The target is a bacterial ferredoxin, a small iron-sulfur protein that carries electrons. Its site is built largely from loops and short helices, with hydrophobic side chains lying among charged ones.

Target sequence: MQVYKGLNYGGSEWTPKFVASIDPEKCIGCGRCVKVCSQGVLGFGYLDDGEEDRMRASIANKDKCIGCRACGMTCVKKAYSFEPKAV

The starting design is a helical minibinder of 93 residues: GPLSPEEEAEAERRYQEGYRISLERMRENEERERELIRRIRRVAEDPDSDLKRFKNLLVQLRMNAGLDKETMKKKLGGASAEMINRLEEVLAQ

Modelled complex:
């Protein structure tokens, strides 16, 4: 599988990691990740199909992700996963 | 459930670091986006360029700036009709 490759300033290759998933069991719905994302990738969604209604962060516009991983850094519950992007 | 006071303090620290990262990357991507647009326009005007080079630059632009098809068309607007047609062909698939 081909994945997107970036180049460092010196011309070496690196593999950027992009938002892949948000663990709904870890997420508490605080919204900090939505506020920190400069690209409008994240929003809120309704998750709970069980005992109670709960709002959670969701990936609304995955293609707008630039791979900065700020959402992961800000998440105190470490709910985020990241992966290379297929081309 | 709500965060404990200790967890809230950690969340604030992590939020500030995430904000810093987001701003740094956004600025870097804006600068790189402008450079990529200049290169794409130059390639579109180069009679010796091929579709592969054009496509590779478009892939870089999309990955660097997270652009959808319509936004990419707007940012590359003002280019020749040939460039617009090539852009439509690449973005259709």

Its first helix runs across the target from Ile28, Arg32 and Val76, past Met73, to Ser38, Ile66 and Cys68, while its second reaches Tyr4 and Lys85. Every structure and binding effect here is a model's prediction, presumably a sensible guess, and none is measured. Each round mutates the reference, the best design so far.

In round 1, Glu8Tyr with Arg62Ala is predicted to bind far more weakly. Binder Glu8 forms a salt bridge with target Arg32 in the reference, whereas Arg62 has no stable partner. The variant cannot be placed reliably on the target. Losing the charge pair is a plausible cause, though neither mutation is isolated.

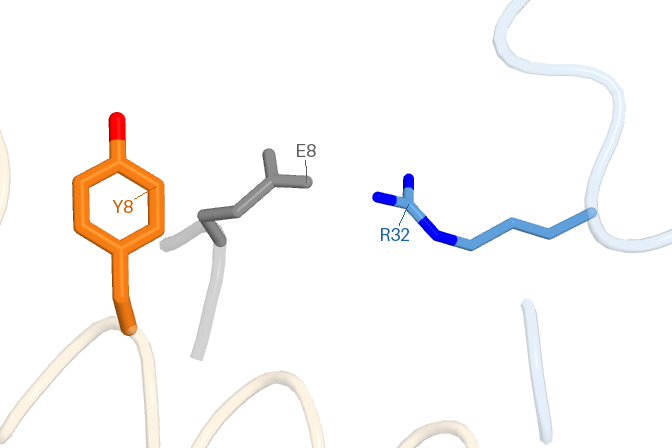
Glu8Tyr overlaid on the earlier pose beside target Arg32, with the old side chain gray, the new one orange and the target blue. Here and below, any dashes link polar atoms that lie close in one sampled model; the discussion ignores those that don't recur across predictions.

In round 2, Glu28Phe is predicted to bind far more tightly and becomes the reference. The glutamate, on the first helix, makes no lasting contact, but the phenyl ring rests against target Leu7, Asn8 and Tyr9. Binder Arg25 gains hydrogen bonds to this segment, and Glu24 meets Tyr9. Covering this patch apparently outweighs the losses elsewhere, which include the salt bridge from binder Glu7 to target Lys77.

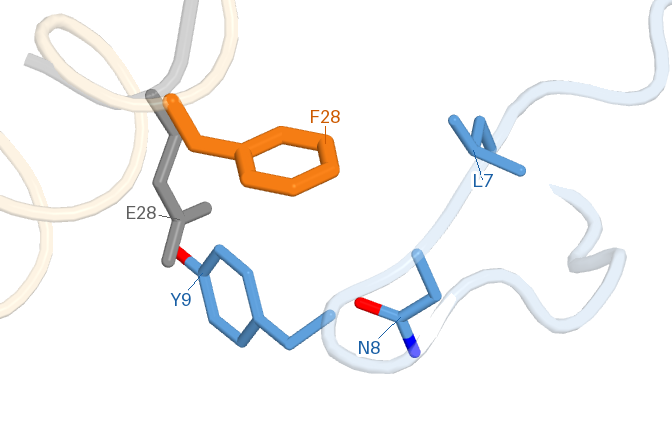
Glu28Phe with target Leu7, Asn8 and Tyr9.

Round 3 combines Glu24Asp and Arg25Asp, giving a much poorer predicted binder. In the reference, Glu24 touches target Tyr9, while Arg25 hydrogen-bonds to Asn8 and the Leu7 backbone and lies against Tyr9, Trp14, Ile66 and Cys68. No dependable pose emerges for the variant. Aspartate is probably too short, and of the wrong charge, to stand in for the arginine.

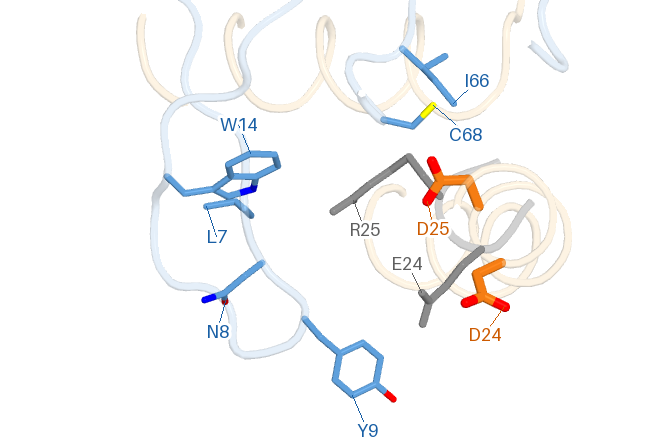
Glu24Asp and Arg25Asp with target Leu7, Asn8, Tyr9, Trp14, Ile66 and Cys68.

Round 4, Arg25Lys with Val59Ala, is predicted to be very harmful. Lysine keeps the charge and still meets target Ile66 and Cys68, but the hydrogen bonds to Leu7, Asn8 and Tyr9 disappear. On the second helix, alanine gives up valine's contact with target Val87. Either loss could contribute.

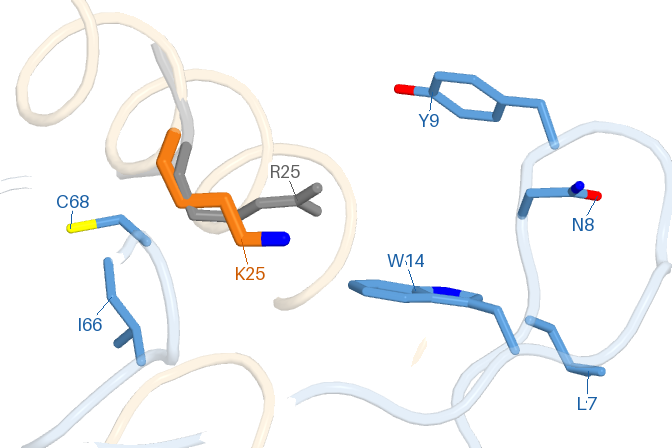
Arg25Lys with target Leu7, Asn8, Tyr9, Trp14, Ile66 and Cys68.

With Arg14Glu in round 5, the design is predicted to bind more weakly. This first-helix arginine hydrogen-bonds to the backbone of target Gly72, Met73 and Cys75. Glutamate still touches Met73 and Thr74 but cannot donate hydrogen bonds to carbonyl oxygens, which likely explains the decline.

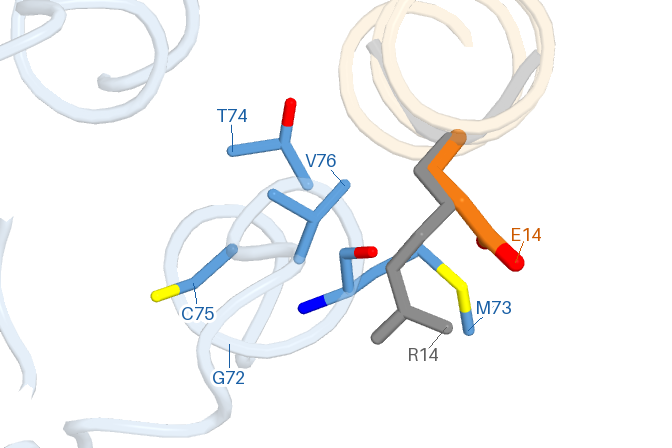
Arg14Glu with target Gly72 through Val76.

Round 6 pairs Leu3Val with Phe28Met, and predicted binding is much weaker. In the binder's opening loop, the shorter valine loses leucine's contact with target Ile28. Methionine only grazes target Tyr9, where the ring covers Leu7 through Tyr9. Packing thins at both ends of the interface, so the cost cannot be assigned to one mutation.

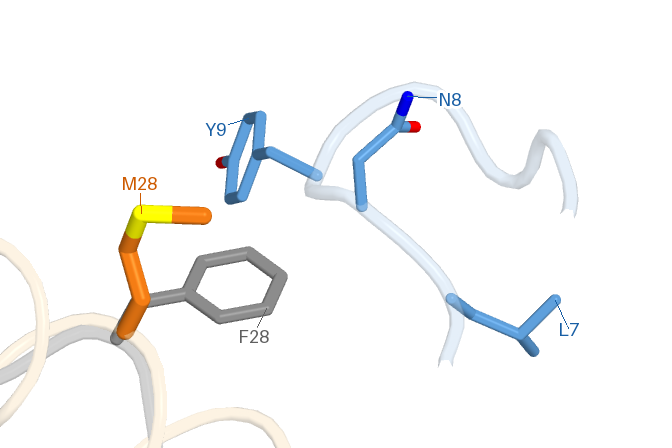
Phe28Met with target Leu7, Asn8 and Tyr9.

In round 7, the binder mutations Ala11Asp and Arg32Val yield a far poorer predicted binder. In the reference, Ala11 sits against target Arg32 and Val76, and the binder's own Arg32 leans on target Leu7. The variant's placement is uncertain. Aspartate may press a charge against Val76, and valine may fall short of Leu7.

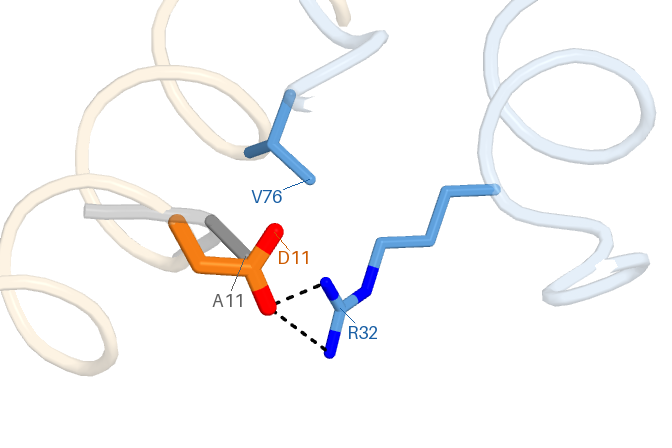
Ala11Asp with target Arg32 and Val76.

Round 8 brings Leu3Ser and Gln60Phe, together predicted to be strongly harmful. Binder Leu3 contacts target Ile28 in the reference, while Gln60, on the second helix, just brushes target Tyr4. A small polar serine would be expected to give up the hydrophobic contact, but without a trustworthy pose the cause stays open.

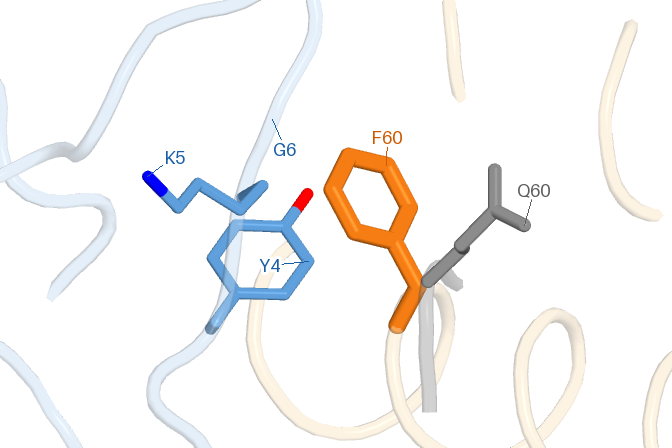
Gln60Phe overlaid on the earlier pose, with target Tyr4, Lys5 and Gly6.

In round 9, Met26Thr with Met63Tyr is predicted to bind more tightly, and both enter the reference. Threonine keeps the contact with target Ser38 and adds a hydrogen bond to it. Tyrosine retains methionine's contacts with target Tyr4, Phe18 and Lys85 and extends to Val87. Binder Gln60 also gains a hydrogen bond to the target's Lys5 backbone. A hydroxyl beside a serine and a ring among aromatics both make chemical sense, but their shares are unknown.

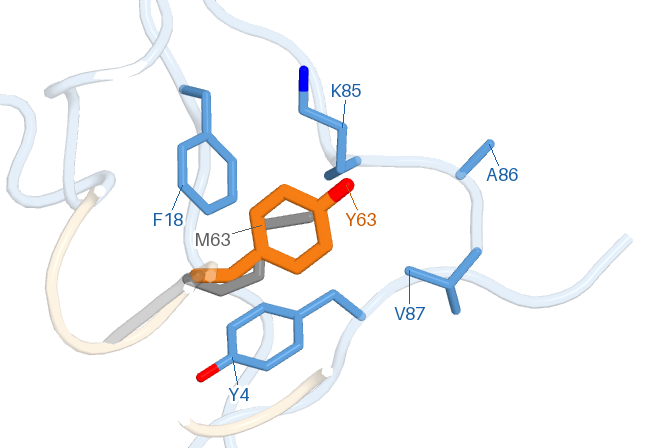
Met63Tyr with target Tyr4, Phe18, Lys85, Ala86 and Val87.

Round 10 tests Ala65Ile, which is predicted to bind far more weakly. Both side chains, on the second helix, only skim target Ile66, so the local contacts explain little. However, binder Arg25 loses its hydrogen bonds to target Leu7 and Asn8 and bonds to the Ile66 backbone instead. The added bulk may act indirectly by displacing that arginine.

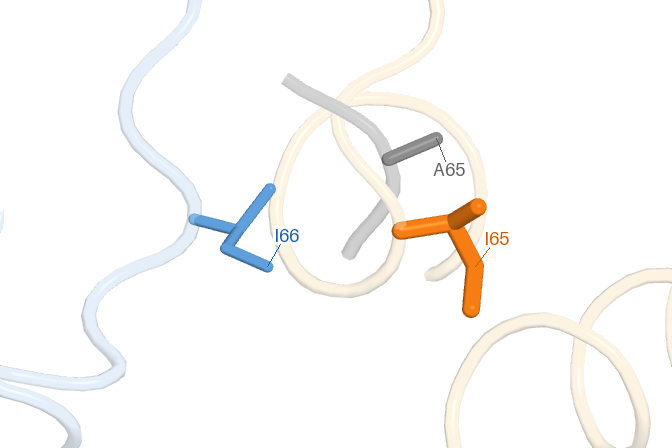
Ala65Ile with target Ile66.

Tyr15Phe, in round 11, is predicted to be harmless but no real help, and the reference keeps its tyrosine. Either ring lies against target Arg32, Lys35 and Thr74, suggesting that the hydroxyl adds little at this first-helix position.

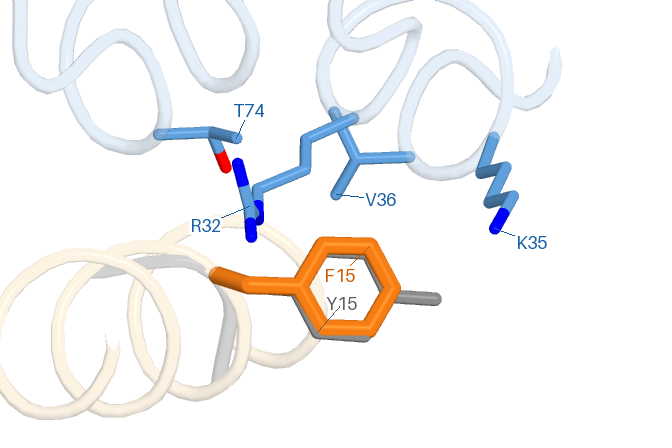
Tyr15Phe with target Arg32, Lys35, Val36 and Thr74.

Round 12 joins Glu24Met and Val90Leu, producing a better predicted binder that becomes the reference. By now Glu24 makes only glancing contact with target Tyr9, whereas methionine settles against it. Binder Pro2 also meets target Ile28, and the Gln60 hydrogen bond is lost. Position 90, on the fourth helix, has no persistent target contact before or after. Nonpolar packing on Tyr9 is the more visible explanation, though an effect of Leu90 on the binder's fold is not excluded.

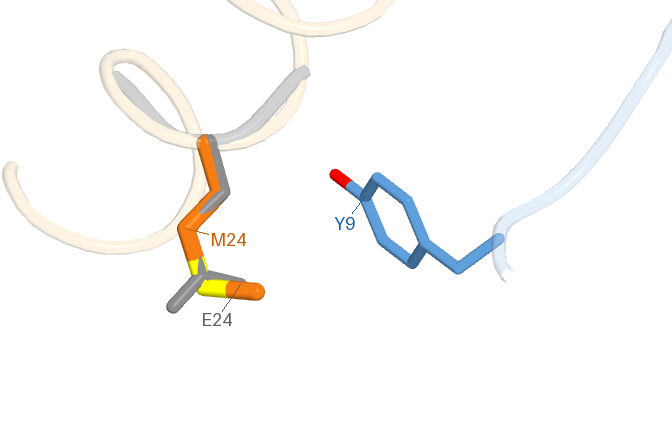
Glu24Met with target Tyr9.

In round 13, Leu3Arg is predicted to be very harmful. The reference leucine rests on target Ile28 and Val76, and with arginine no convincing pose is found. This single mutation suggests that the patch needs a hydrophobic partner and tolerates a long, charged one poorly.

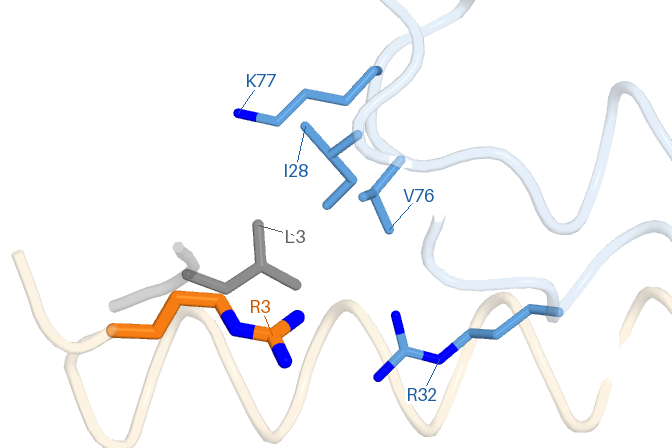
Leu3Arg with target Ile28, Arg32, Val76 and Lys77.

Round 14, Arg62Tyr, gives a much poorer predicted binder. Although unpartnered in the starting design, binder Arg62 forms a salt bridge with target Asp63 in the current reference. Neutral tyrosine finds no lasting contact, and packing also lapses at binder Pro2, Leu3 and Met24. The charge pair may help hold the whole binder in position.

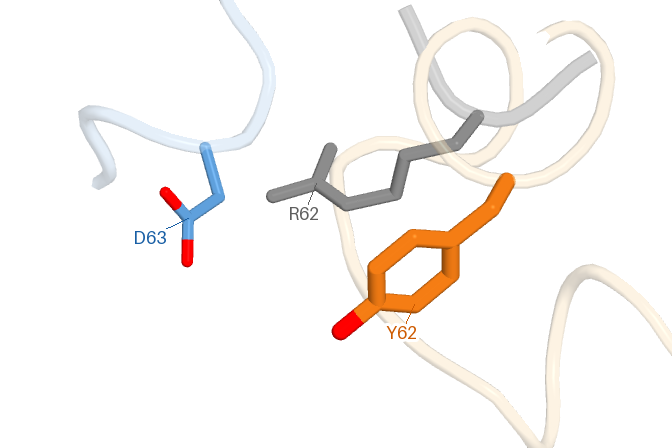
Arg62Tyr with target Asp63.

For Arg14Lys with Arg25Lys in round 15, far weaker binding is predicted. Binder Lys14 keeps the hydrogen bond to the target's Met73 backbone but loses those to Gly72 and Cys75. Lys25 loses those to target Leu7 and Asn8. Since the charges are unchanged, the likely missing feature is arginine's guanidinium group, which can donate to several acceptors across a broad, flat edge.

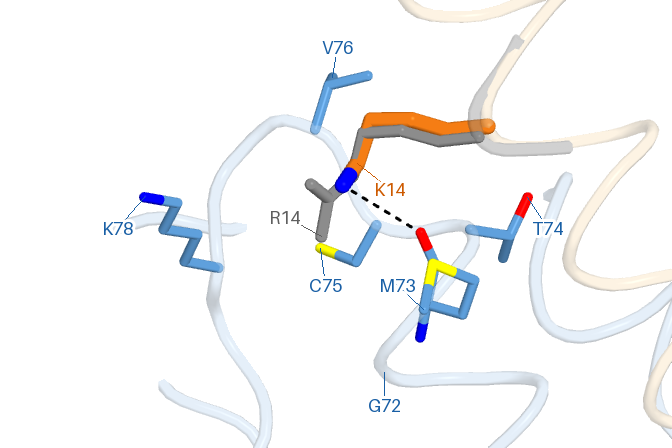
Arg14Lys with target Gly72 through Val76 and Lys78.

Round 16 combines Arg62Tyr with Leu67Ala and is predicted to bind much more weakly. In a binder loop, Ala67 touches target Asp63 and forms a hydrogen bond between their backbones, where leucine scarcely makes contact. The salt bridge from position 62 is again absent, and the new contact apparently cannot make up for it.

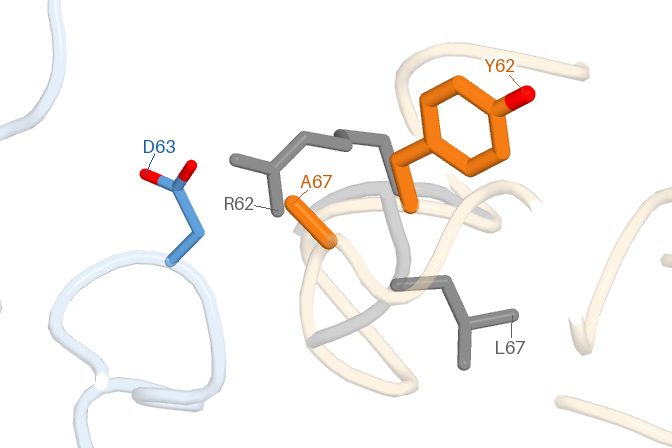
Arg62Tyr and Leu67Ala with target Asp63.

The best design overall is the reference from round 12, carrying Glu24Met, Met26Thr, Glu28Phe, Met63Tyr and Val90Leu. It is predicted to bind far more tightly than the start, and its interface is modelled with confidence.

Final sequence: GPLSPEEEAEAERRYQEGYRISLMRTRFNEERERELIRRIRRVAEDPDSDLKRFKNLLVQLRYNAGLDKETMKKKLGGASAEMINRLEELLAQ

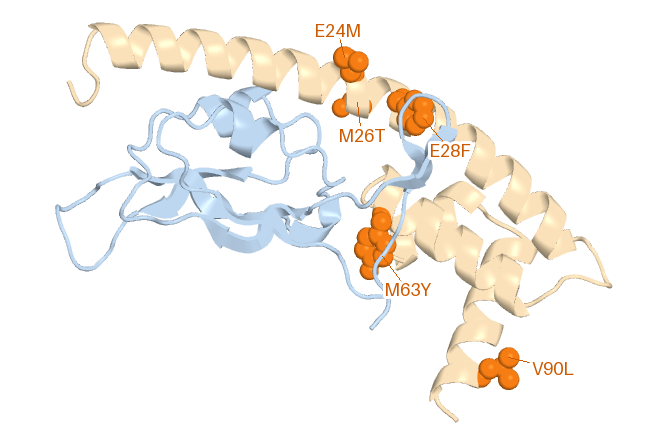
The final complex, with the target pale blue, the binder pale orange and the side chains that differ from the start as orange spheres.

For this target, the predictions favor a long helix anchored by arginines at binder positions 14 and 25. The first bonds to the target backbone around Met73, and the second to Leu7 and Asn8. The clearest single gain is phenylalanine at binder position 28, covering target Leu7 through Tyr9. Leucine at position 3 suits target Ile28 and Val76, and arginine at 62 pairs with target Asp63. Position 15 accepts tyrosine or phenylalanine.

Evidence from paired mutations is less certain. It favors binder Met24 against target Tyr9, Thr26 beside target Ser38, and Tyr63 against target Tyr4 and Phe18. It also supports keeping binder Glu8 opposite target Arg32 and a small Ala11 beside target Val76.

The predictions argue against acidic residues or lysines in place of the anchoring arginines, arginine at binder position 3, tyrosine at 62, and a bulky isoleucine at 65. They favor adding nonpolar contact at the edges of the site while leaving the arginines' hydrogen bonds intact.